# Covering the Met71 loop of a flavodoxin-like domain

The surface the binder covers is a greasy loop, built around a tryptophan and a methionine, with lysines and arginines along its edges. It belongs to a flavodoxin-like domain-containing protein from Candidatus Helarchaeota archaeon. All structures and outcomes here are computed; no assay has measured any of them.

Target sequence: MKSIILYSSYFGNTKMLAEKIAESTGAELQGIVHGRHFRVFLHMIGIRGGNYPIIDLSDYNVIYAGGPVWMGTYAPGFNRLLKNLDLTGKEIKFFARAGGGDASRLDKKLAKKATEQKFTIVKTIVINGEDSEELVDEKIQDLIA

Starting binder, 63 residues: PSYRERAMALAILIVYYYKKGDHEKVKKFIKELRKLFDEEDDDDDINYILDFLADRGLGEYFG

Computed backbone of the complex, before any changes:
């Protein structure tokens, strides 16, 4: 059984969450850590950097995907990560890191993506910034089960 | 004014107060922007505004 974790992170918090999941599962990690100042400059002058790798997901039985929550749903970097992947027919377990605890638009927006990109949402967990380590571990075990 | 114009005006105010170090006003206008996003179904508009702000270092305020 081969597992993969796909993630997008801006400040490292989602990367750390992805790494905890990898520790529990042995899954391969494939993620993007977005730069702050260099990307800001390139966006201002109309140059958009970043090559999102094309990853062949046919070899993986279990797919995890996650990113940070901004303004109630996944941040733009995670949305772009998903858009650059062929997720057709895949069953995906989702994780989200919501530092401020507001993931109130996540389920609706993710369901819309699942319809558009033709994948299945197996389960979604949300890790809030105030969650204890024990609660984080419980949520991760719930995702993995 | 249009939804996009209103959202962009808020985003410009957020950047202005962020540069001034007025974190209370940044938080205030972030909350107003979130209310505006609750009215919008078009992800492209929302993503554009969030990219604009994140590219200027404001991403820490969105969680």

In the starting model, the binder's helix 2 sets Ile30, Leu33, Arg34 and Phe37 against the target's Met71. Helix 3 brings Asn47, Leu50 and Asp51 to the target's Pro76, and Ala54 to its Trp70. At the chain end, Phe62 covers Trp70 and Met71. Each design below changes the reference, meaning the best binder so far.

## Helix 3 beside Pro76

The first design puts leucine in place of Arg56, on helix 3. It is predicted to be a much worse binder, so the starting sequence remains the reference. Arg56 has no steady contact with the target, and the variant has no reliable modelled placement. The contacts therefore leave the drop unexplained.

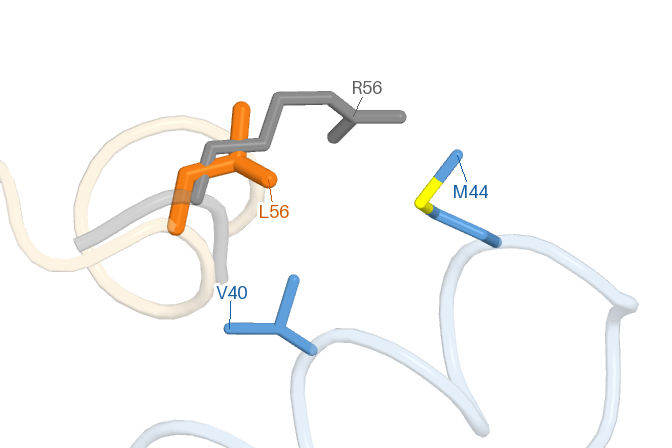
Leucine (orange) in place of the binder's Arg56 (gray), laid onto the reference pose, with the target's Val40 and Met44 in blue. The close-ups each come from a single predicted structure, whose polar contacts are dashed; only those that persist from model to model count as bonds in the text.

The next design has aspartate in place of Asn47, also on helix 3. As modelled in complex with the target, it is seemingly a stronger binder, and it becomes the reference. Asn47 rests against the target's Pro76. Asp47 keeps that contact and adds a hydrogen bond to the target's Asn79, which probably helps.

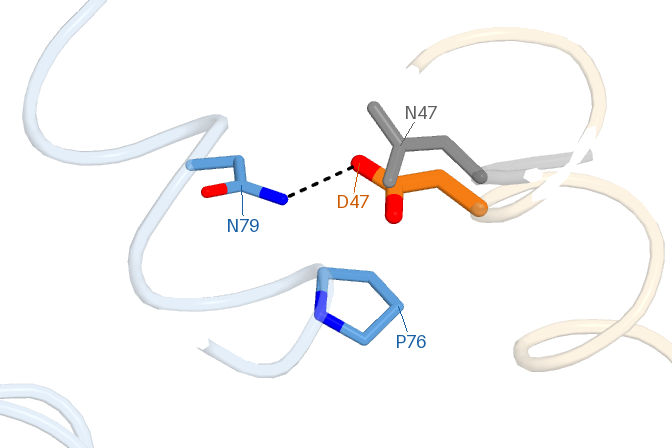
Aspartate in place of the binder's Asn47, beside the target's Pro76 and Asn79.

## The Met71 loop, from helix 2 to the chain end

Here the change is tyrosine in place of Phe37, on helix 2. It pushes predicted binding downward, and the reference stands. Phe37 lies on the target's Met71; Tyr37 does too, and also reaches the target's Arg105. Meanwhile the binder's Arg34 loses its hydrogen bond to the backbone of Met71 and its packing on Arg105. Asp51 gains a salt bridge with the target's Arg48, but the losses around Arg34 may matter more.

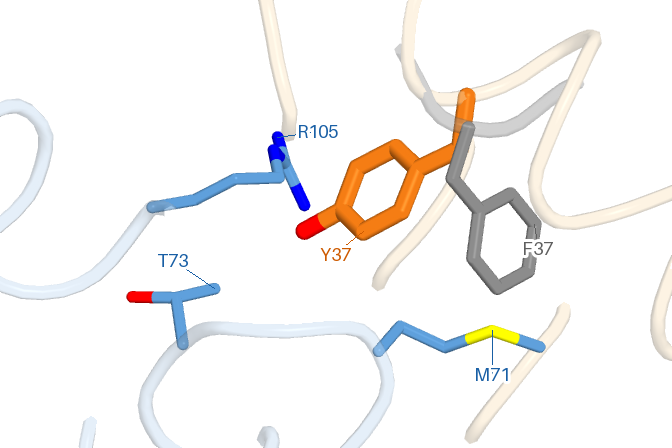
Tyrosine in place of the binder's Phe37, near the target's Met71, Thr73 and Arg105.

Three changes come together next: glutamate in place of Asp41, glutamate in place of Asp47 and histidine in place of Leu50. Introduced into this binder, they severely impair predicted binding, and the reference stays. In the reference, the backbone of Asp41 hydrogen-bonds to the target's Lys109 and Lys112, Asp47 holds Pro76 and Asn79, and Leu50 covers Trp70, Met71 and Pro76. The variant's pose is too uncertain to show what replaces these contacts. Polar histidine probably suits the greasy site less well than leucine, but the three changes can't be separated.

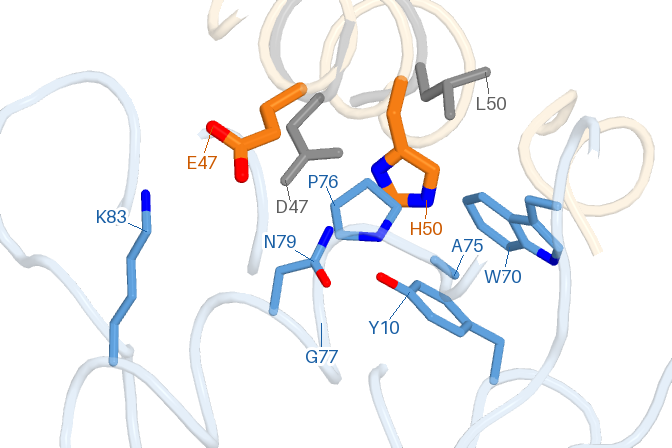
Glutamate in place of the binder's Asp47 and histidine in place of Leu50, laid onto the reference pose near the target's Trp70, Pro76 and Asn79.

Another design combines leucine in place of Arg34, histidine in place of Tyr48 and serine in place of Gly59. It is predicted to lose a great deal of affinity for the target, and the reference is unchanged. Arg34 packs on the target's Met71 and Arg105, hydrogen-bonds to the backbone of Met71 and to Ser104, and forms a salt bridge with Asp102. Leu34 keeps only Met71. Residue 48 has no steady contact either way, while Ser59 now packs on Trp70. The whole pose also shifts. Losing arginine's charge beside Asp102 is a likely cause, though not an isolated one.

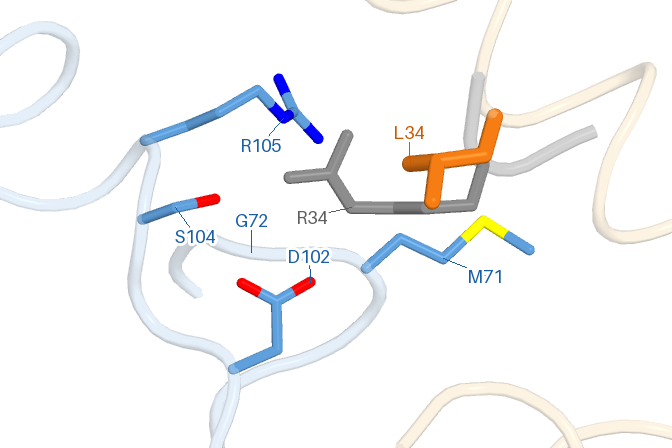
Leucine in place of the binder's Arg34, near the target's Met71, Asp102, Ser104 and Arg105.

Introduce leucine in place of Phe62, near the chain end, and what you get is a predicted improvement in binding. This design becomes the reference. Leu62 keeps Phe62's packing on the target's Trp70 and the backbone-to-backbone hydrogen bond with Met71, but gives up packing on Met71. Elsewhere, the binder's Asp41 gains a salt bridge with the target's Lys109. That added charge pairing may contribute; the contacts at residue 62 alone don't explain the gain.

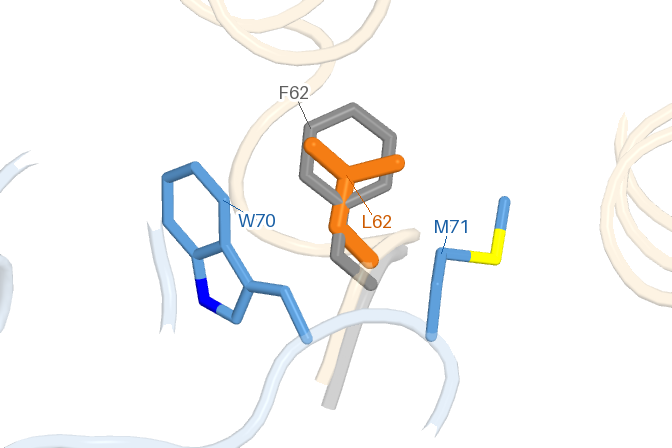
Leucine in place of the binder's Phe62, beside the target's Trp70 and Met71.

The following design has isoleucine in place of Arg34, asparagine in place of Asp55 and valine in place of Leu62. It is predicted to be a much worse binder, and the reference holds. At stake are Arg34's polar contacts, Asp55's packing on the target's Arg39 and hydrogen bond to its backbone, and Leu62's cover over Trp70. No trustworthy pose shows what the new side chains do. Isoleucine, like leucine before it, can't replace arginine's charge, but here too the changes arrive together.

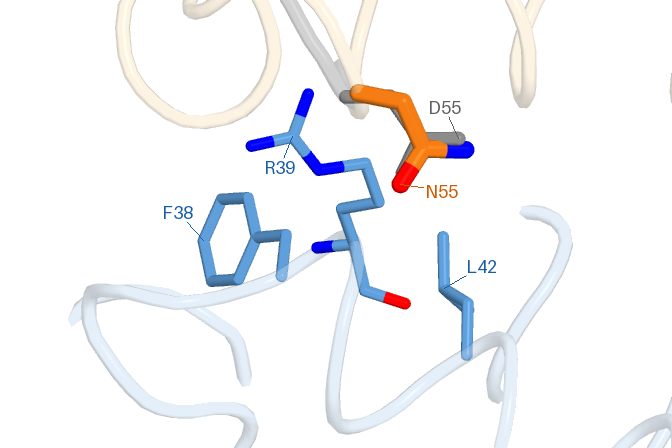
Asparagine in place of the binder's Asp55, laid onto the reference pose near the target's Phe38, Arg39 and Leu42.

## The Trp70 edge and the His34 loop

This design carries tyrosine in place of Ala54, glutamate in place of Asp55 and glutamine in place of Gly63. Modelled in complex with the target, it is seemingly a stronger binder, and it becomes the reference. Ala54 touches only the target's Trp70. Tyr54 packs on Tyr10, Arg36 and Trp70, and hydrogen-bonds to the backbone of His34. Glu55 gives up Asp55's contacts with Arg39 and only grazes Arg36, while Gln63 packs on Phe11. The larger aromatic surface at 54 probably helps, though no design tests it alone.

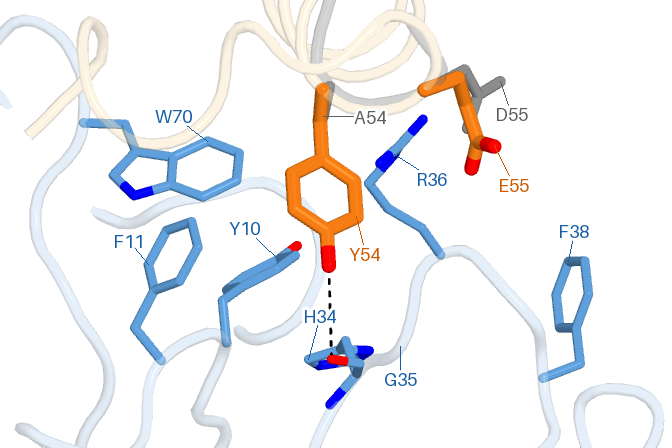
Tyrosine in place of the binder's Ala54 and glutamate in place of Asp55, near the target's Tyr10, His34, Arg36 and Trp70.

## Helix 2 and the basic rim

The change here is serine in place of Asp38, on helix 2. It pushes predicted binding downward, leaving the reference in place. Asp38 lightly touches the target's Arg105; Ser38 has no steady contact. Arg34 also loses its hydrogen bonds to the backbone of Met71 and to Ser104. Removing a negative charge near Arg105 plausibly unsettles this corner.

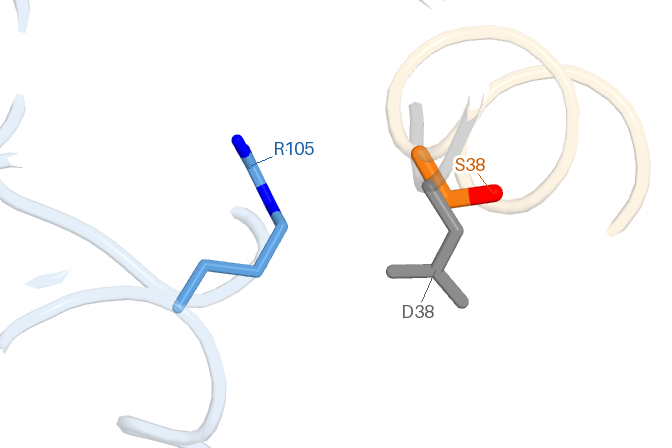
Serine in place of the binder's Asp38, near the target's Arg105.

Methionine in place of Phe37, when introduced into this binder, has about no effect on predicted binding, and the reference is kept. Met37 still packs on the target's Met71, and Tyr54 adds a hydrogen bond to the backbone of Arg36. One flexible greasy side chain seems able to stand in for another here.

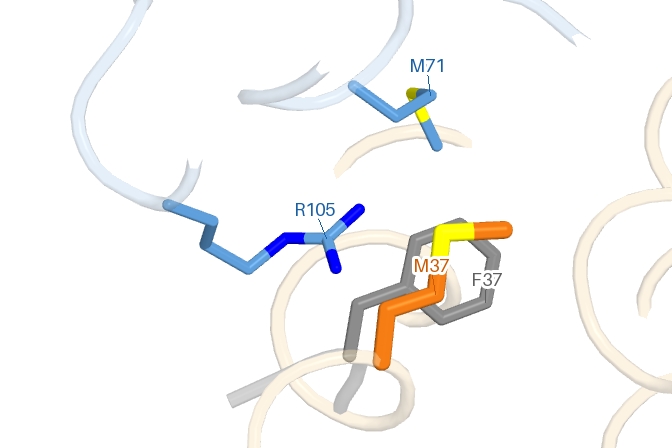
Methionine in place of the binder's Phe37, near the target's Met71 and Arg105.

The variant with histidine in place of Leu33 is predicted to lose affinity for the target, so the reference remains. Leu33 packs on Met71, whereas His33 makes only slight contact, and Leu50 loses Met71 as well. A more polar side chain probably fits this greasy contact poorly.

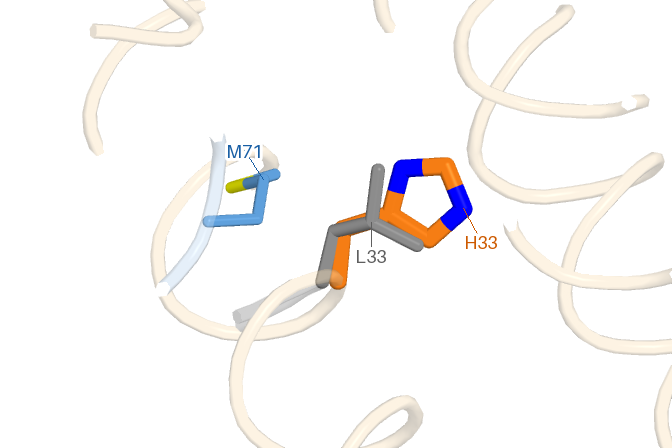
Histidine in place of the binder's Leu33, beside the target's Met71.

Introduce serine in place of Asp44, on helix 3, and what you get is roughly no shift in predicted binding. The reference stays. Asp44 forms a salt bridge with the target's Lys83, and Ser44 has no steady contact. That charge pair seems to add little by itself.

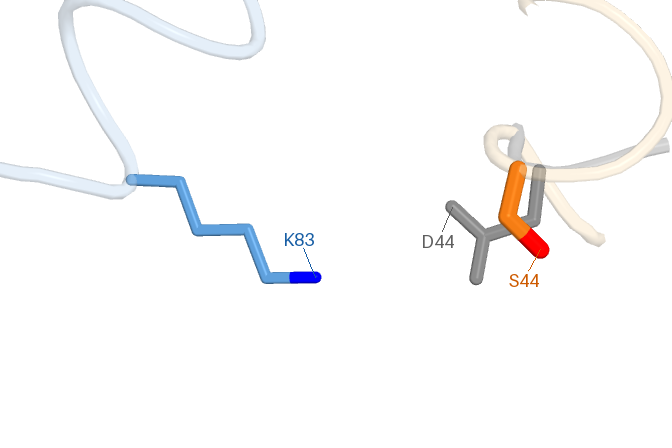
Serine in place of the binder's Asp44, near the target's Lys83.

Tyrosine in place of Phe29, on helix 2, brings about no change in predicted binding, and the reference is retained. Neither side chain has a steady contact with the target, which fits the result.

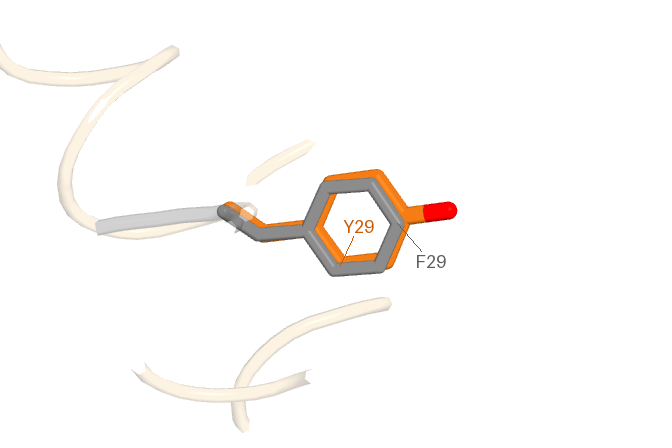
Tyrosine in place of the binder's Phe29, with no target residue close enough to be drawn.

## Leu50 and Phe37 around Met71

With isoleucine in place of Leu50, the modelled complex is seemingly little different as a binder, and the reference is not replaced. Ile50 keeps the contacts with the target's Trp70, Met71 and Pro76. Leu62 gains packing on Met71, but Asp41's backbone loses its hydrogen bond to Lys109, and Tyr54 loses the one to the backbone of His34. Preserving the greasy contact may be what keeps the prediction level.

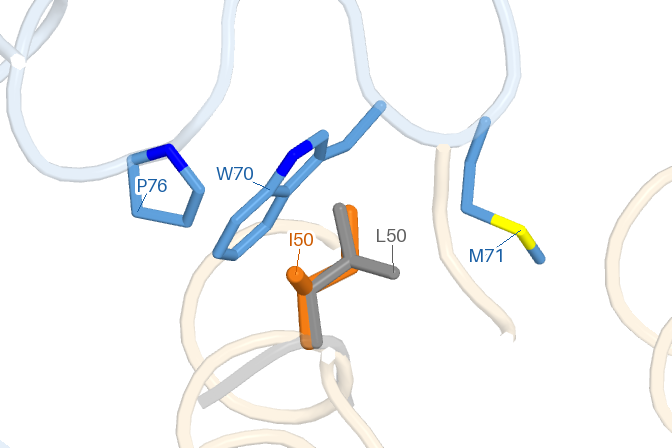
Isoleucine in place of the binder's Leu50, against the target's Trp70, Met71 and Pro76.

Alanine in place of Phe37 pushes predicted binding almost nowhere, and the reference stands. The side chain's packing on Met71 disappears, while the backbone of Ala37 hydrogen-bonds to Arg105. Glu40 gains salt bridges with the target's Arg105 and Lys109; Asp41 loses both its links to Lys109, and Arg34 its hydrogen bond to the backbone of Met71. These gains and losses may offset one another.

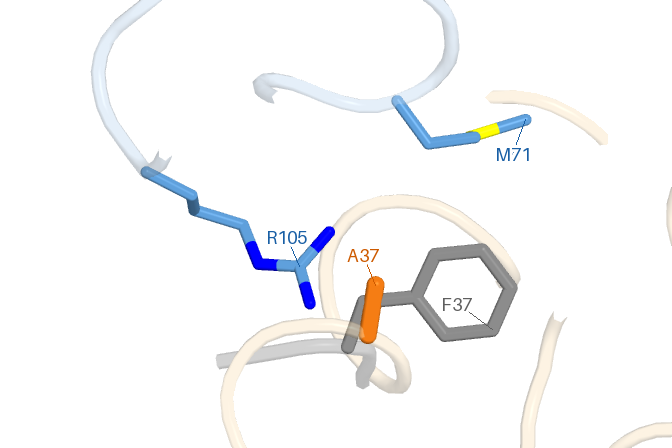
Alanine in place of the binder's Phe37, near the target's Met71 and Arg105.

A further design joins valine in place of Phe37, serine in place of Glu40 and phenylalanine in place of Leu50. Introduced together, they have about no effect on predicted binding, and the reference is unchanged. Val37 still packs on Met71, Ser40 makes only light contact with Arg105 and Lys109, and Phe50 keeps Trp70, Met71 and Pro76. Asp41's salt bridge with Lys109 is lost, as is some packing by Arg34 and Asp51. The preserved greasy contacts may cushion those losses.

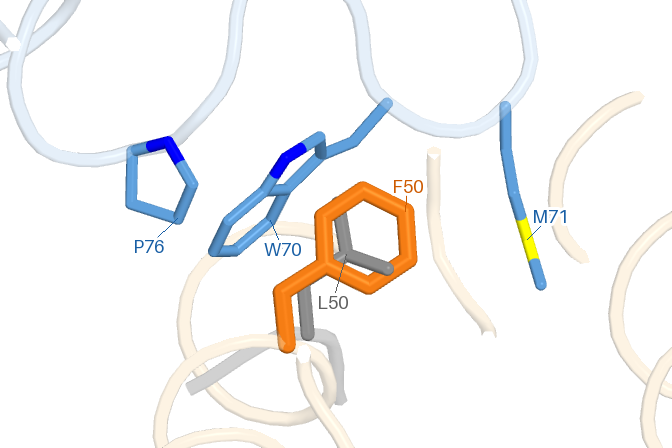
Phenylalanine in place of the binder's Leu50, against the target's Trp70, Met71 and Pro76.

## The best design

The overall best is the reference set by the Tyr54, Glu55 and Gln63 design, which also carries Asp47 and Leu62. It is predicted to bind far better than the starting sequence, with a confidently modelled interface.

Final binder: PSYRERAMALAILIVYYYKKGDHEKVKKFIKELRKLFDEEDDDDDIDYILDFLYERGLGEYLQ

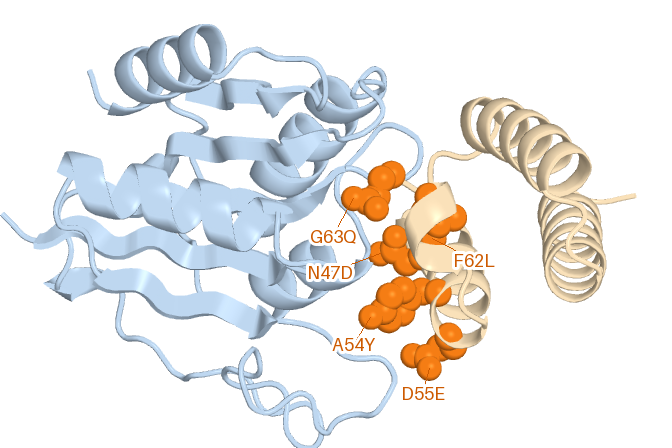
The whole final complex, with the target in pale blue, the binder in pale orange and the side chains that differ from the start as orange spheres.

## What this target wants from a binder

The predictions favor a greasy center with charged and polar contacts around it. Against the target's Met71, they favor leucine at 33 over histidine. At 50, leucine and isoleucine score alike in the model, and phenylalanine is tolerated alongside other changes; histidine appears only in a failed combination. Position 37 is forgiving of methionine and alanine, and of valine in company, but tyrosine is predicted to be worse in an earlier background.

Arginine at 34 is worth keeping for its links to Met71, Asp102 and Ser104: both designs that replace it with a greasy residue fall far, though never as a lone change. Aspartate at 38 is favored near Arg105, and aspartate at 47 beside Pro76 and Asn79. The salt bridge from 44 to Lys83 looks dispensable.

Toward Trp70, leucine at 62 is favored over phenylalanine, while valine there is untested alone. Tyrosine at 54 is a promising way to reach the His34 loop, with its share of the credit unresolved. Keep Arg56 too, even though its contacts don't say why. Above all, avoid placing polar side chains against Met71 or stripping charge from around Arg105 and Asp102.